Talking through a three-helix minibinder on a transposase surface

The patch that our binder covers is mostly greasy. Phenylalanines, isoleucines and a tyrosine gather along the target's helices and strands, and charged and polar residues sit around them with the target's tail close by. The target is an IS200/IS605 family transposase from Ignavibacteriota, and the chain shown may be just one domain of it. The binder is a minibinder of 71 residues. Every structure and every verdict on binding here is computed from a modelled interface, and nothing has been measured.

The target sequence: MPHSITYIKIHLIFSTKDRKPIISDSYEYKLYNHIKAKFAGDFDSTVEAIGGDKDHIHILFNHSSNYSLRDIVKGIKGESSHWVNENNFINEKFTWQQGYSAFSISKDRAGIVKKYIENQKKHHEKVLFIDEIKRFLKLYGFDEETIEMV

The starting binder: DLALRNELRRLIIEFAAHMMKNIPYMGDPETRRKLRKILSKLRKLLRKVKSPKMKRIIRRIISFIEHTLSQ

Modelled complex:
């Protein structure tokens, strides 16, 4: 019974256990679509972007006031790992690493974050390490005077 | 002073690189231990710098790390 209005965007990041590269191209999009559906269906939260590589996932979502961030992340990680294992997409047990990182994202940075997430695999092509550092700092709300020090 | 500026630059890069690589693993003791080492270096540097700009930058990074470690 929500009687509140919230505008909360979260950039959520988590990894496979021990960074195992087990999110293969063969089922990656099935996993992403499944997670999107579970965010909406189980937690009343819409996913704006989802992407990653073989050992991690990035999600930008609109956080529903009906559920705590902890419950959403726990539910999504638990359900999605179970789903991967039940569908036998890989020949070993799929497990997420314990823990996650989550950052609130202002409305004016949502577009940049969405593009960053959607281009995850392409970010590793021809990008100087210093430019990745600057991109990280900008993405997580560090100001220009910090970025200029780099 | 140029030496202090160069030290700050190296610490910002060390901080950002550590976070980029390890952001999914912030519950791991080794990952947190390294973050505490960076925090300690930043606190020492904060005591040395006189520039208000550099102090603001250092304090912002310290605040980010302290929040991360409190989770």

Two binder helices do the work in the starting model. On the first, Ile12, Phe15, Ala16 and Ile23 lie against greasy target residues such as Leu137, Phe142, Phe136 and Phe103. On the third, Arg56 forms a salt bridge with target Glu145, and Phe64 packs among Phe103, Tyr140 and Phe142. Each candidate makes one change to the best design so far, which I call the baseline.

The first candidate is P24K, near the end of the first helix. The old proline rests on target Ile13. The P24K variant should bind the target far more tightly than the baseline. Lys24 now lies against His56, and neighbouring Phe15 and Ile23 both reach Phe136. A likely reason is that a flexible, polar lysine suits this spot better than a rigid proline. Lys24 joins the baseline.

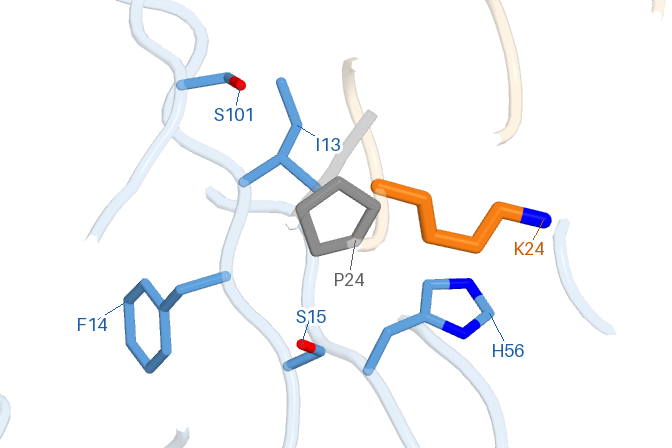
Close-up of P24K, with the old side chain in gray, the new one in orange, and target residues including Ile13, Ser15 and His56 in blue. Here and below, any dashes link polar atoms that lie close in one sampled model; the text follows the consensus of the predictions, so the two can differ.

Next comes R5Q, near the start of the first helix, where the arginine packs against target Met149. For the R5Q variant, the predicted strength of binding persists, so the baseline keeps Arg5. Gln5 makes only a glancing contact with Met149, and binder Arg9 loses a hydrogen bond to the backbone of Val150. Glutamine is still polar, though uncharged, which suggests that the positive charge is not essential here.

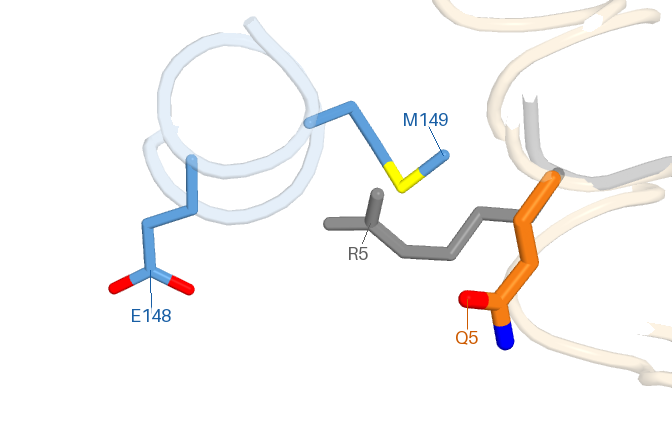
Close-up of R5Q beside target residues Glu148 and Met149.

One turn further along is L8P. Leu8 also packs on Met149. Predicted binding of this binder to the target, given L8P, drops sharply, and Leu8 stays. The model gives no placement of the variant that we can trust, so there are no new contacts to read. Proline fits poorly in the middle of a helix, and that is probably the trouble.

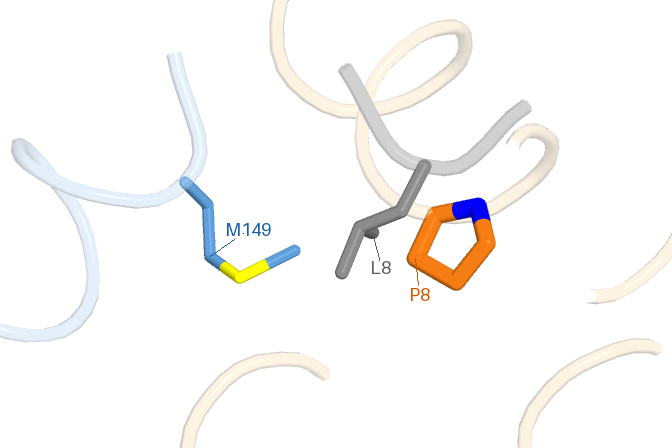
Close-up of L8P beside target residue Met149.

Now F15L, in the middle of the first helix. Phe15 sits between target Phe136 and Phe142. Checked in silico, F15L looks like a severe binder downgrade, and the baseline is unchanged. Again no reliable pose emerges. Leucine is greasy too, but it lacks the aromatic ring, and the ring may be what this phenylalanine-rich spot rewards.

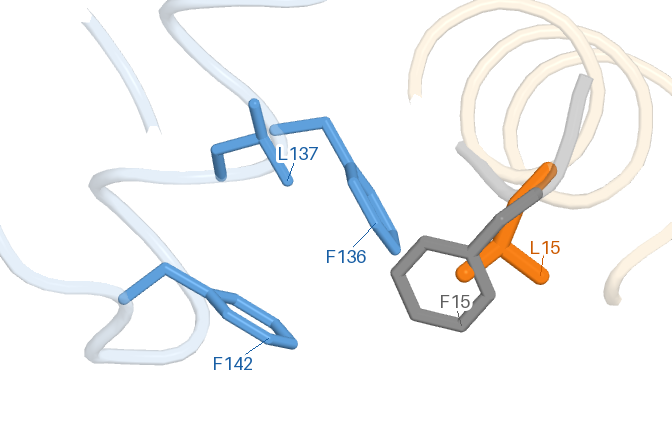
Close-up of F15L, with the variant laid onto the earlier design's pose, beside target residues Phe136, Leu137 and Phe142.

The change after that is M54E, on the third helix. Met54 has no steady contact with the target. When binding to the target is assessed for the M54E variant, it is predicted to bind more strongly than the baseline. Glu54 itself only grazes Met149. Around it, Arg9 gains a hydrogen bond to the backbone of Met149, Ile12 reaches Thr146 and Ile61 reaches Phe142, while Ile57 lets go of Glu145. Perhaps a charged side chain is simply more at ease than a greasy one where there is so little to pack against. Glu54 is carried forward.

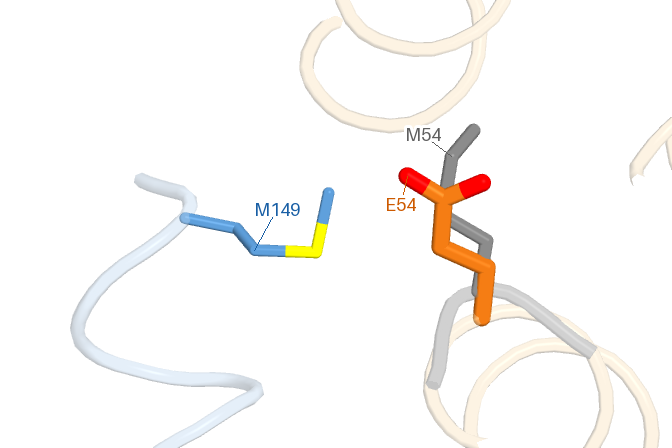
Close-up of M54E beside target residue Met149.

M26N takes us to the loop just after the first helix. Met26 packs on target Gly99 and Tyr100. Here M26N is predicted to keep binding steady, and Met26 remains. Asn26 still touches Gly99 but no longer Tyr100. The shorter, polar side chain gives up that contact at no visible cost, so the contact with Tyr100 may be worth little.

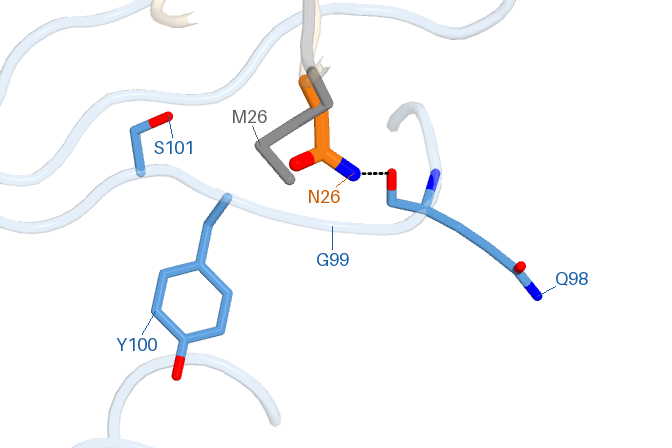
Close-up of M26N beside target residues Gln98, Gly99, Tyr100 and Ser101.

K53M returns to the third helix, where Lys53 packs along target Glu145. The K53M variant should bind the target about as well as the baseline, which stays as it is. Met53 still packs on Glu145, though Arg9 loses its hydrogen bond to the backbone of Met149. Methionine is long like lysine but has no charge, so the lysine's charge does not seem to be required.

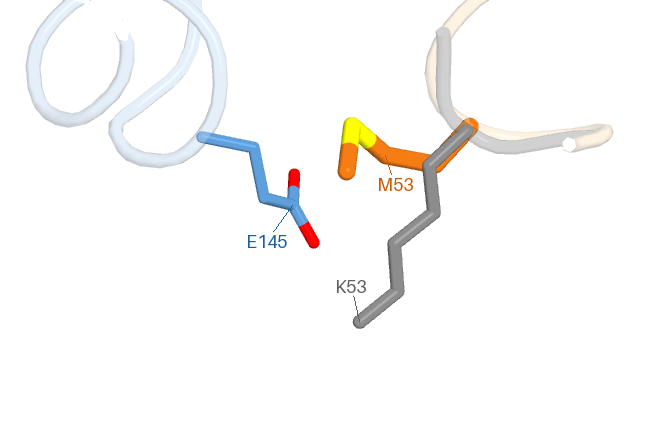
Close-up of K53M beside target residue Glu145.

F15Y goes back to the spot between Phe136 and Phe142, this time keeping an aromatic ring and adding a hydroxyl group. For the F15Y variant, the predicted strength of binding shrinks dramatically. Phe15 is kept. The model offers no dependable pose. Since tyrosine has the ring, a ring alone is evidently not enough in these predictions, and the added polar group may be unwelcome among greasy neighbours.

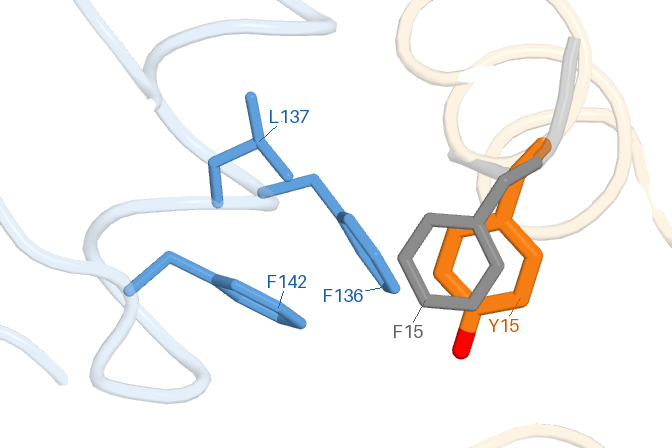
Close-up of F15Y, with the variant laid onto the earlier design's pose, beside target residues Phe136, Leu137 and Phe142.

E54K reverses the charge at a position we have already changed. Glu54 only grazes Met149. Predicted binding of this binder to the target, given E54K, stays level, and Glu54 stays in place. Lys54 has no steady contact, and Arg9 loses its bond to the backbone of Met149. Opposite charges fare alike, so a negative charge in particular is unlikely to explain the earlier result here.

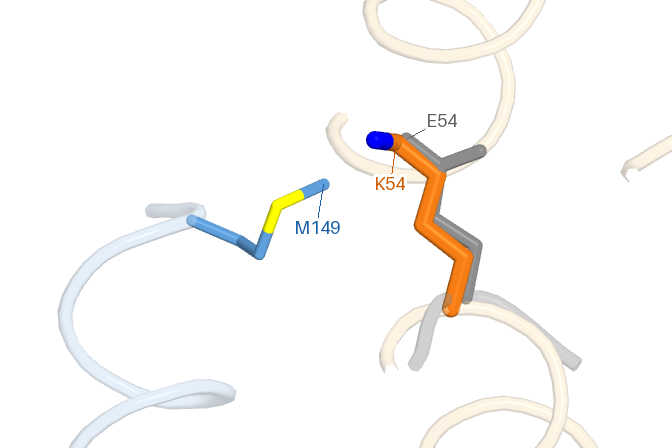
Close-up of E54K beside target residue Met149.

M20N is on the first helix, where Met20 packs on target Glu132 and Phe136. Checked in silico, M20N looks like a binder upgrade, and Asn20 enters the baseline. Yet the contacts thin out. Asn20 keeps Phe136 but drops Glu132, Arg9 loses its bond to the backbone of Met149, and Ile61 leaves Phe142. The contacts don't explain the gain. It may be that a polar side chain suits a place beside a charged glutamate.

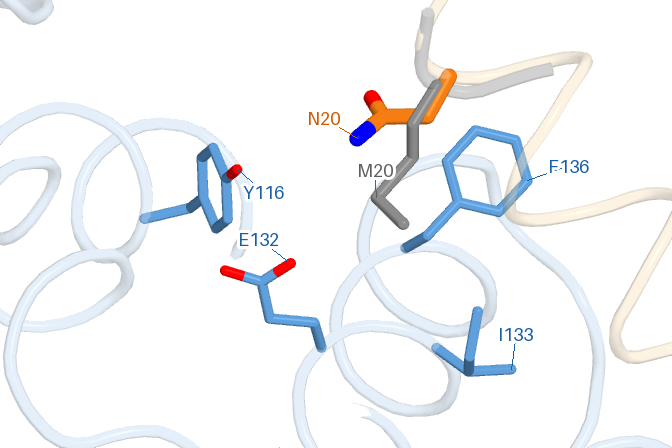
Close-up of M20N beside target residues Tyr116, Glu132, Ile133 and Phe136.

With A16F, a small residue becomes a large one. Ala16 packs on target Ile133 and Phe136. When binding to the target is assessed for A16F, the variant is predicted to bind far less strongly than the baseline, which keeps Ala16. No believable pose comes back. Phenylalanine is greasy enough for this surface, so size is the likelier problem.

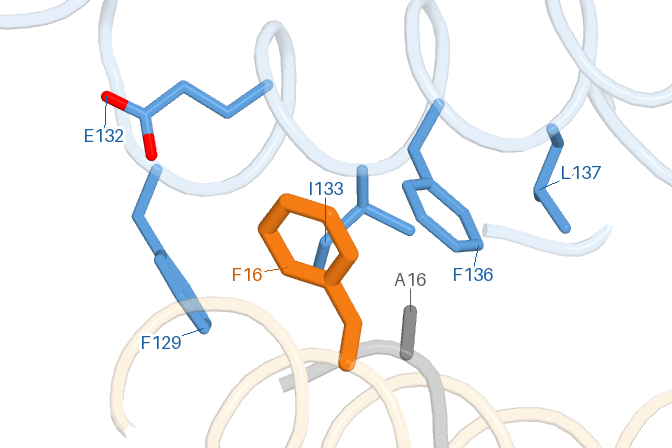
Close-up of A16F beside target residues Phe129, Glu132, Ile133, Phe136 and Leu137.

I23N puts a polar side chain near the end of the first helix. Ile23 packs on target Ile13, Phe103, Phe136 and Tyr140, and its backbone hydrogen bonds to Ser101. Here I23N is predicted to lower binding greatly, so Ile23 stays. The variant's pose is too uncertain to read. Asparagine is a poor match for so greasy a setting, which probably accounts for the loss.

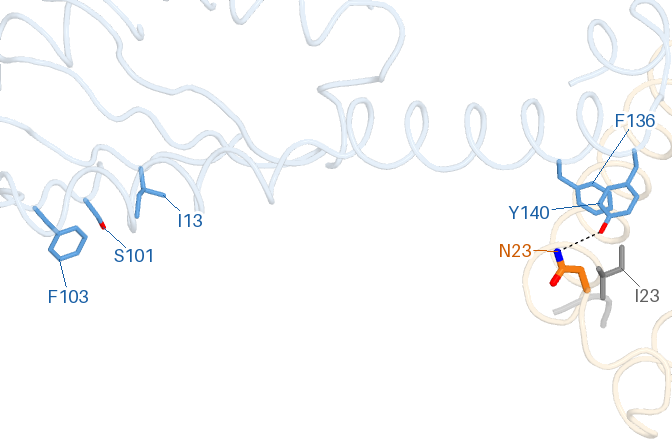
Close-up of I23N beside target residues Ile13, Ser101, Phe103, Phe136 and Tyr140.

M26F revisits the loop, where Met26 touches Gly99 and Tyr100. The M26F variant should bind the target less tightly than the baseline, and Met26 remains. Phe26 packs on the same two residues, so the contacts don't tell us why. The bulk of the ring is one possibility.

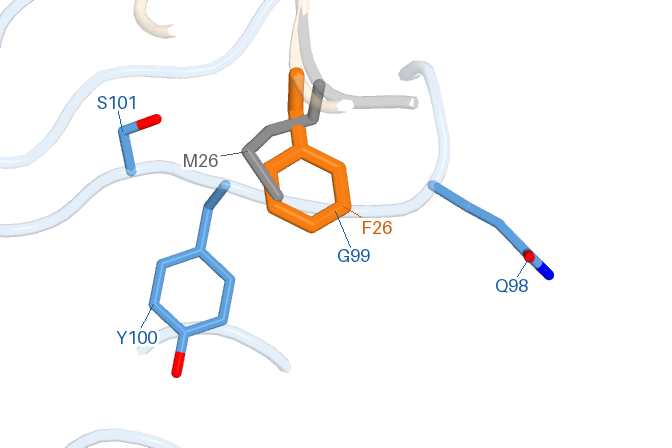
Close-up of M26F beside target residues Gln98, Gly99, Tyr100 and Ser101.

K24P puts back the proline we started with, now in the company of Glu54 and Asn20. In the current baseline, Lys24 packs on His56, and its backbone hydrogen bonds to Ser15. For the K24P variant, the predicted strength of binding shrinks severely. The baseline holds on to Lys24. Pro24 packs on Ile13 and His56, but the backbone bond to Ser15 is gone, Ile23 loses Phe136 and Met26 loses Tyr100. Proline's rigid backbone probably fits poorly here, in line with the first candidate.

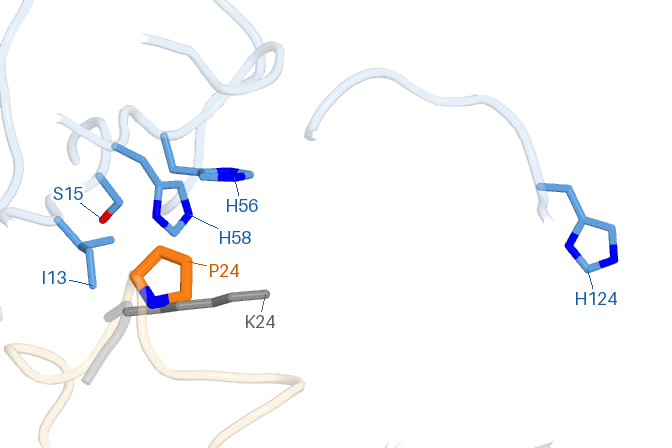
Close-up of K24P beside target residues Ile13, Ser15, His56, His58 and His124.

Y25H changes the neighbouring residue. Tyr25 packs on target Ser15, Arg19 and Asp55, and also hydrogen bonds to Asp55. Predicted binding of this binder to the target, given Y25H, drops steeply, and Tyr25 is kept. There is no pose worth interpreting. Histidine has a smaller ring and no hydroxyl, so it may not replace both the packing and the hydrogen bond.

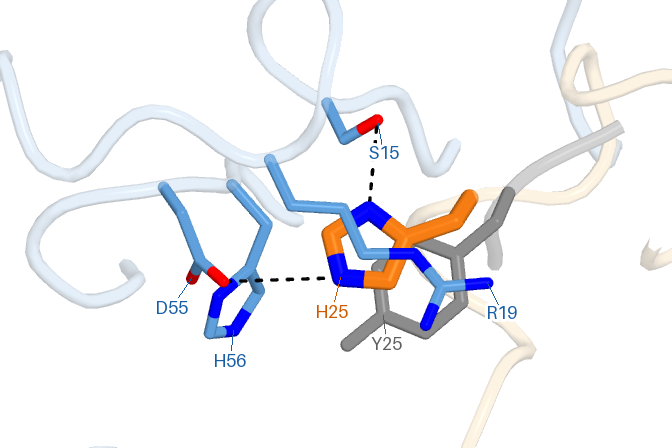
Close-up of Y25H beside target residues Ser15, Arg19, Asp55 and His56.

R5L brings us back to the arginine against Met149. Checked in silico, R5L looks like a drastic binder downgrade, and Arg5 stays. The model finds no pose it can stand behind. This is puzzling, because leucine ought to get along with a methionine. Glutamine is tolerated here, so a polar side chain may matter, but the contacts don't show why.

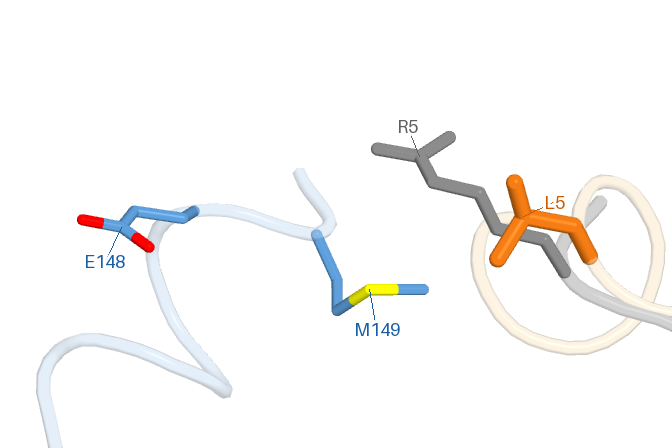
Close-up of R5L beside target residues Glu148 and Met149.

K53E places an acid where Lys53 packs against Glu145. When binding to the target is assessed for K53E, the variant is predicted to bind much less strongly than the baseline, so Lys53 remains. No firm pose results. Two negative charges close together repel, which is the likely reason, and it fits with uncharged methionine being tolerated.

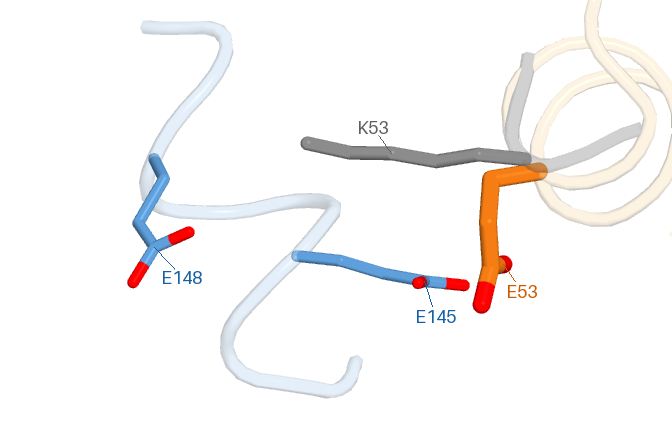
Close-up of K53E, with the variant laid onto the earlier design's pose, beside target residues Glu145 and Glu148.

A17R puts a long, charged side chain on the first helix, where Ala17 packs on target Phe129. Here A17R is predicted to keep binding steady, and Ala17 stays. Arg17 still packs on Phe129, so this position appears to have room for a larger residue.

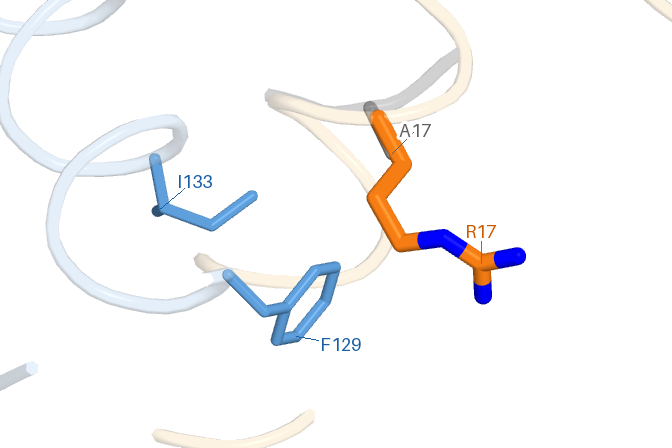
Close-up of A17R beside target residues Phe129 and Ile133.

A16R makes the same swap one residue earlier, where Ala16 packs on Ile133 and Phe136. The A16R variant should bind the target far less tightly than the baseline, which keeps Ala16. Once more there is no trustworthy pose. Greasy phenylalanine and charged arginine both fail here in the predictions, and what they share is size.

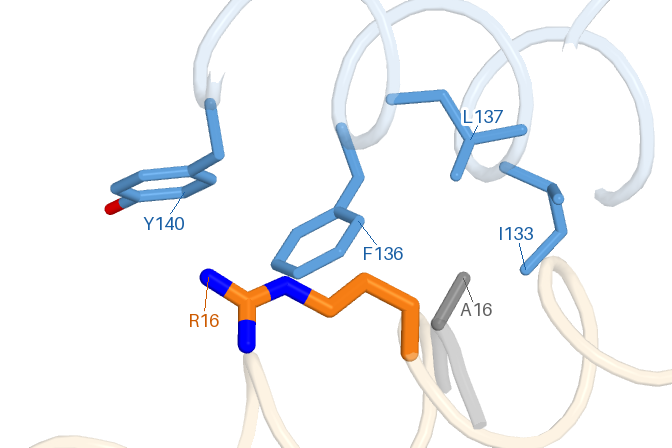
Close-up of A16R, with the variant laid onto the earlier design's pose, beside target residues Ile133, Phe136, Leu137 and Tyr140.

So the best design carries three changes, P24K, M54E and M20N, and is predicted to bind far better than the start.

The best design: DLALRNELRRLIIEFAAHMNKNIKYMGDPETRRKLRKILSKLRKLLRKVKSPKEKRIIRRIISFIEHTLSQ

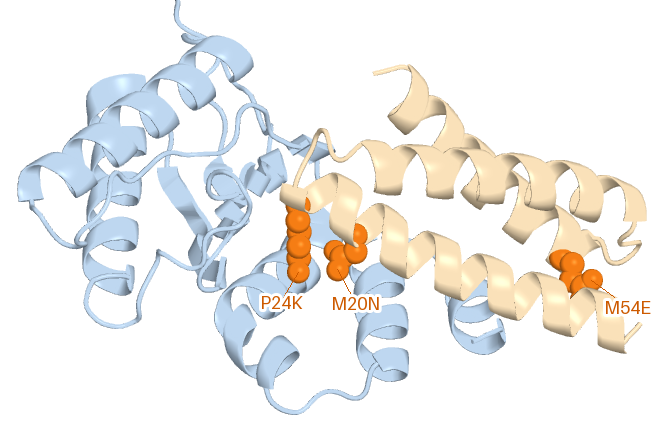
The whole final complex, with the target in pale blue, the binder in pale orange, and the side chains that differ from the start as orange spheres.

What does this target want from a binder? The predictions favor a first helix that buries the right greasy residues. Position 15 wants phenylalanine itself, since both leucine and tyrosine fall far behind. Position 23 wants a greasy side chain such as isoleucine, and position 16 wants something as small as alanine. Position 17, right next door, accepts arginine.

At the end of that helix, they favor lysine over proline at 24, a preference seen in both directions, and tyrosine over histidine at 25. In the loop, position 26 takes methionine or asparagine, with phenylalanine somewhat worse.

Near Glu145, position 53 can be lysine or methionine, but an acid is best avoided. Near Met149, position 5 accepts arginine or glutamine but not leucine, for reasons that remain unclear, and proline is a poor choice at 8. Finally, more contacts do not always mean a better prediction. Asparagine at 20 touches less than methionine did and still comes out ahead, and position 54 does well with either charge while hardly touching the target.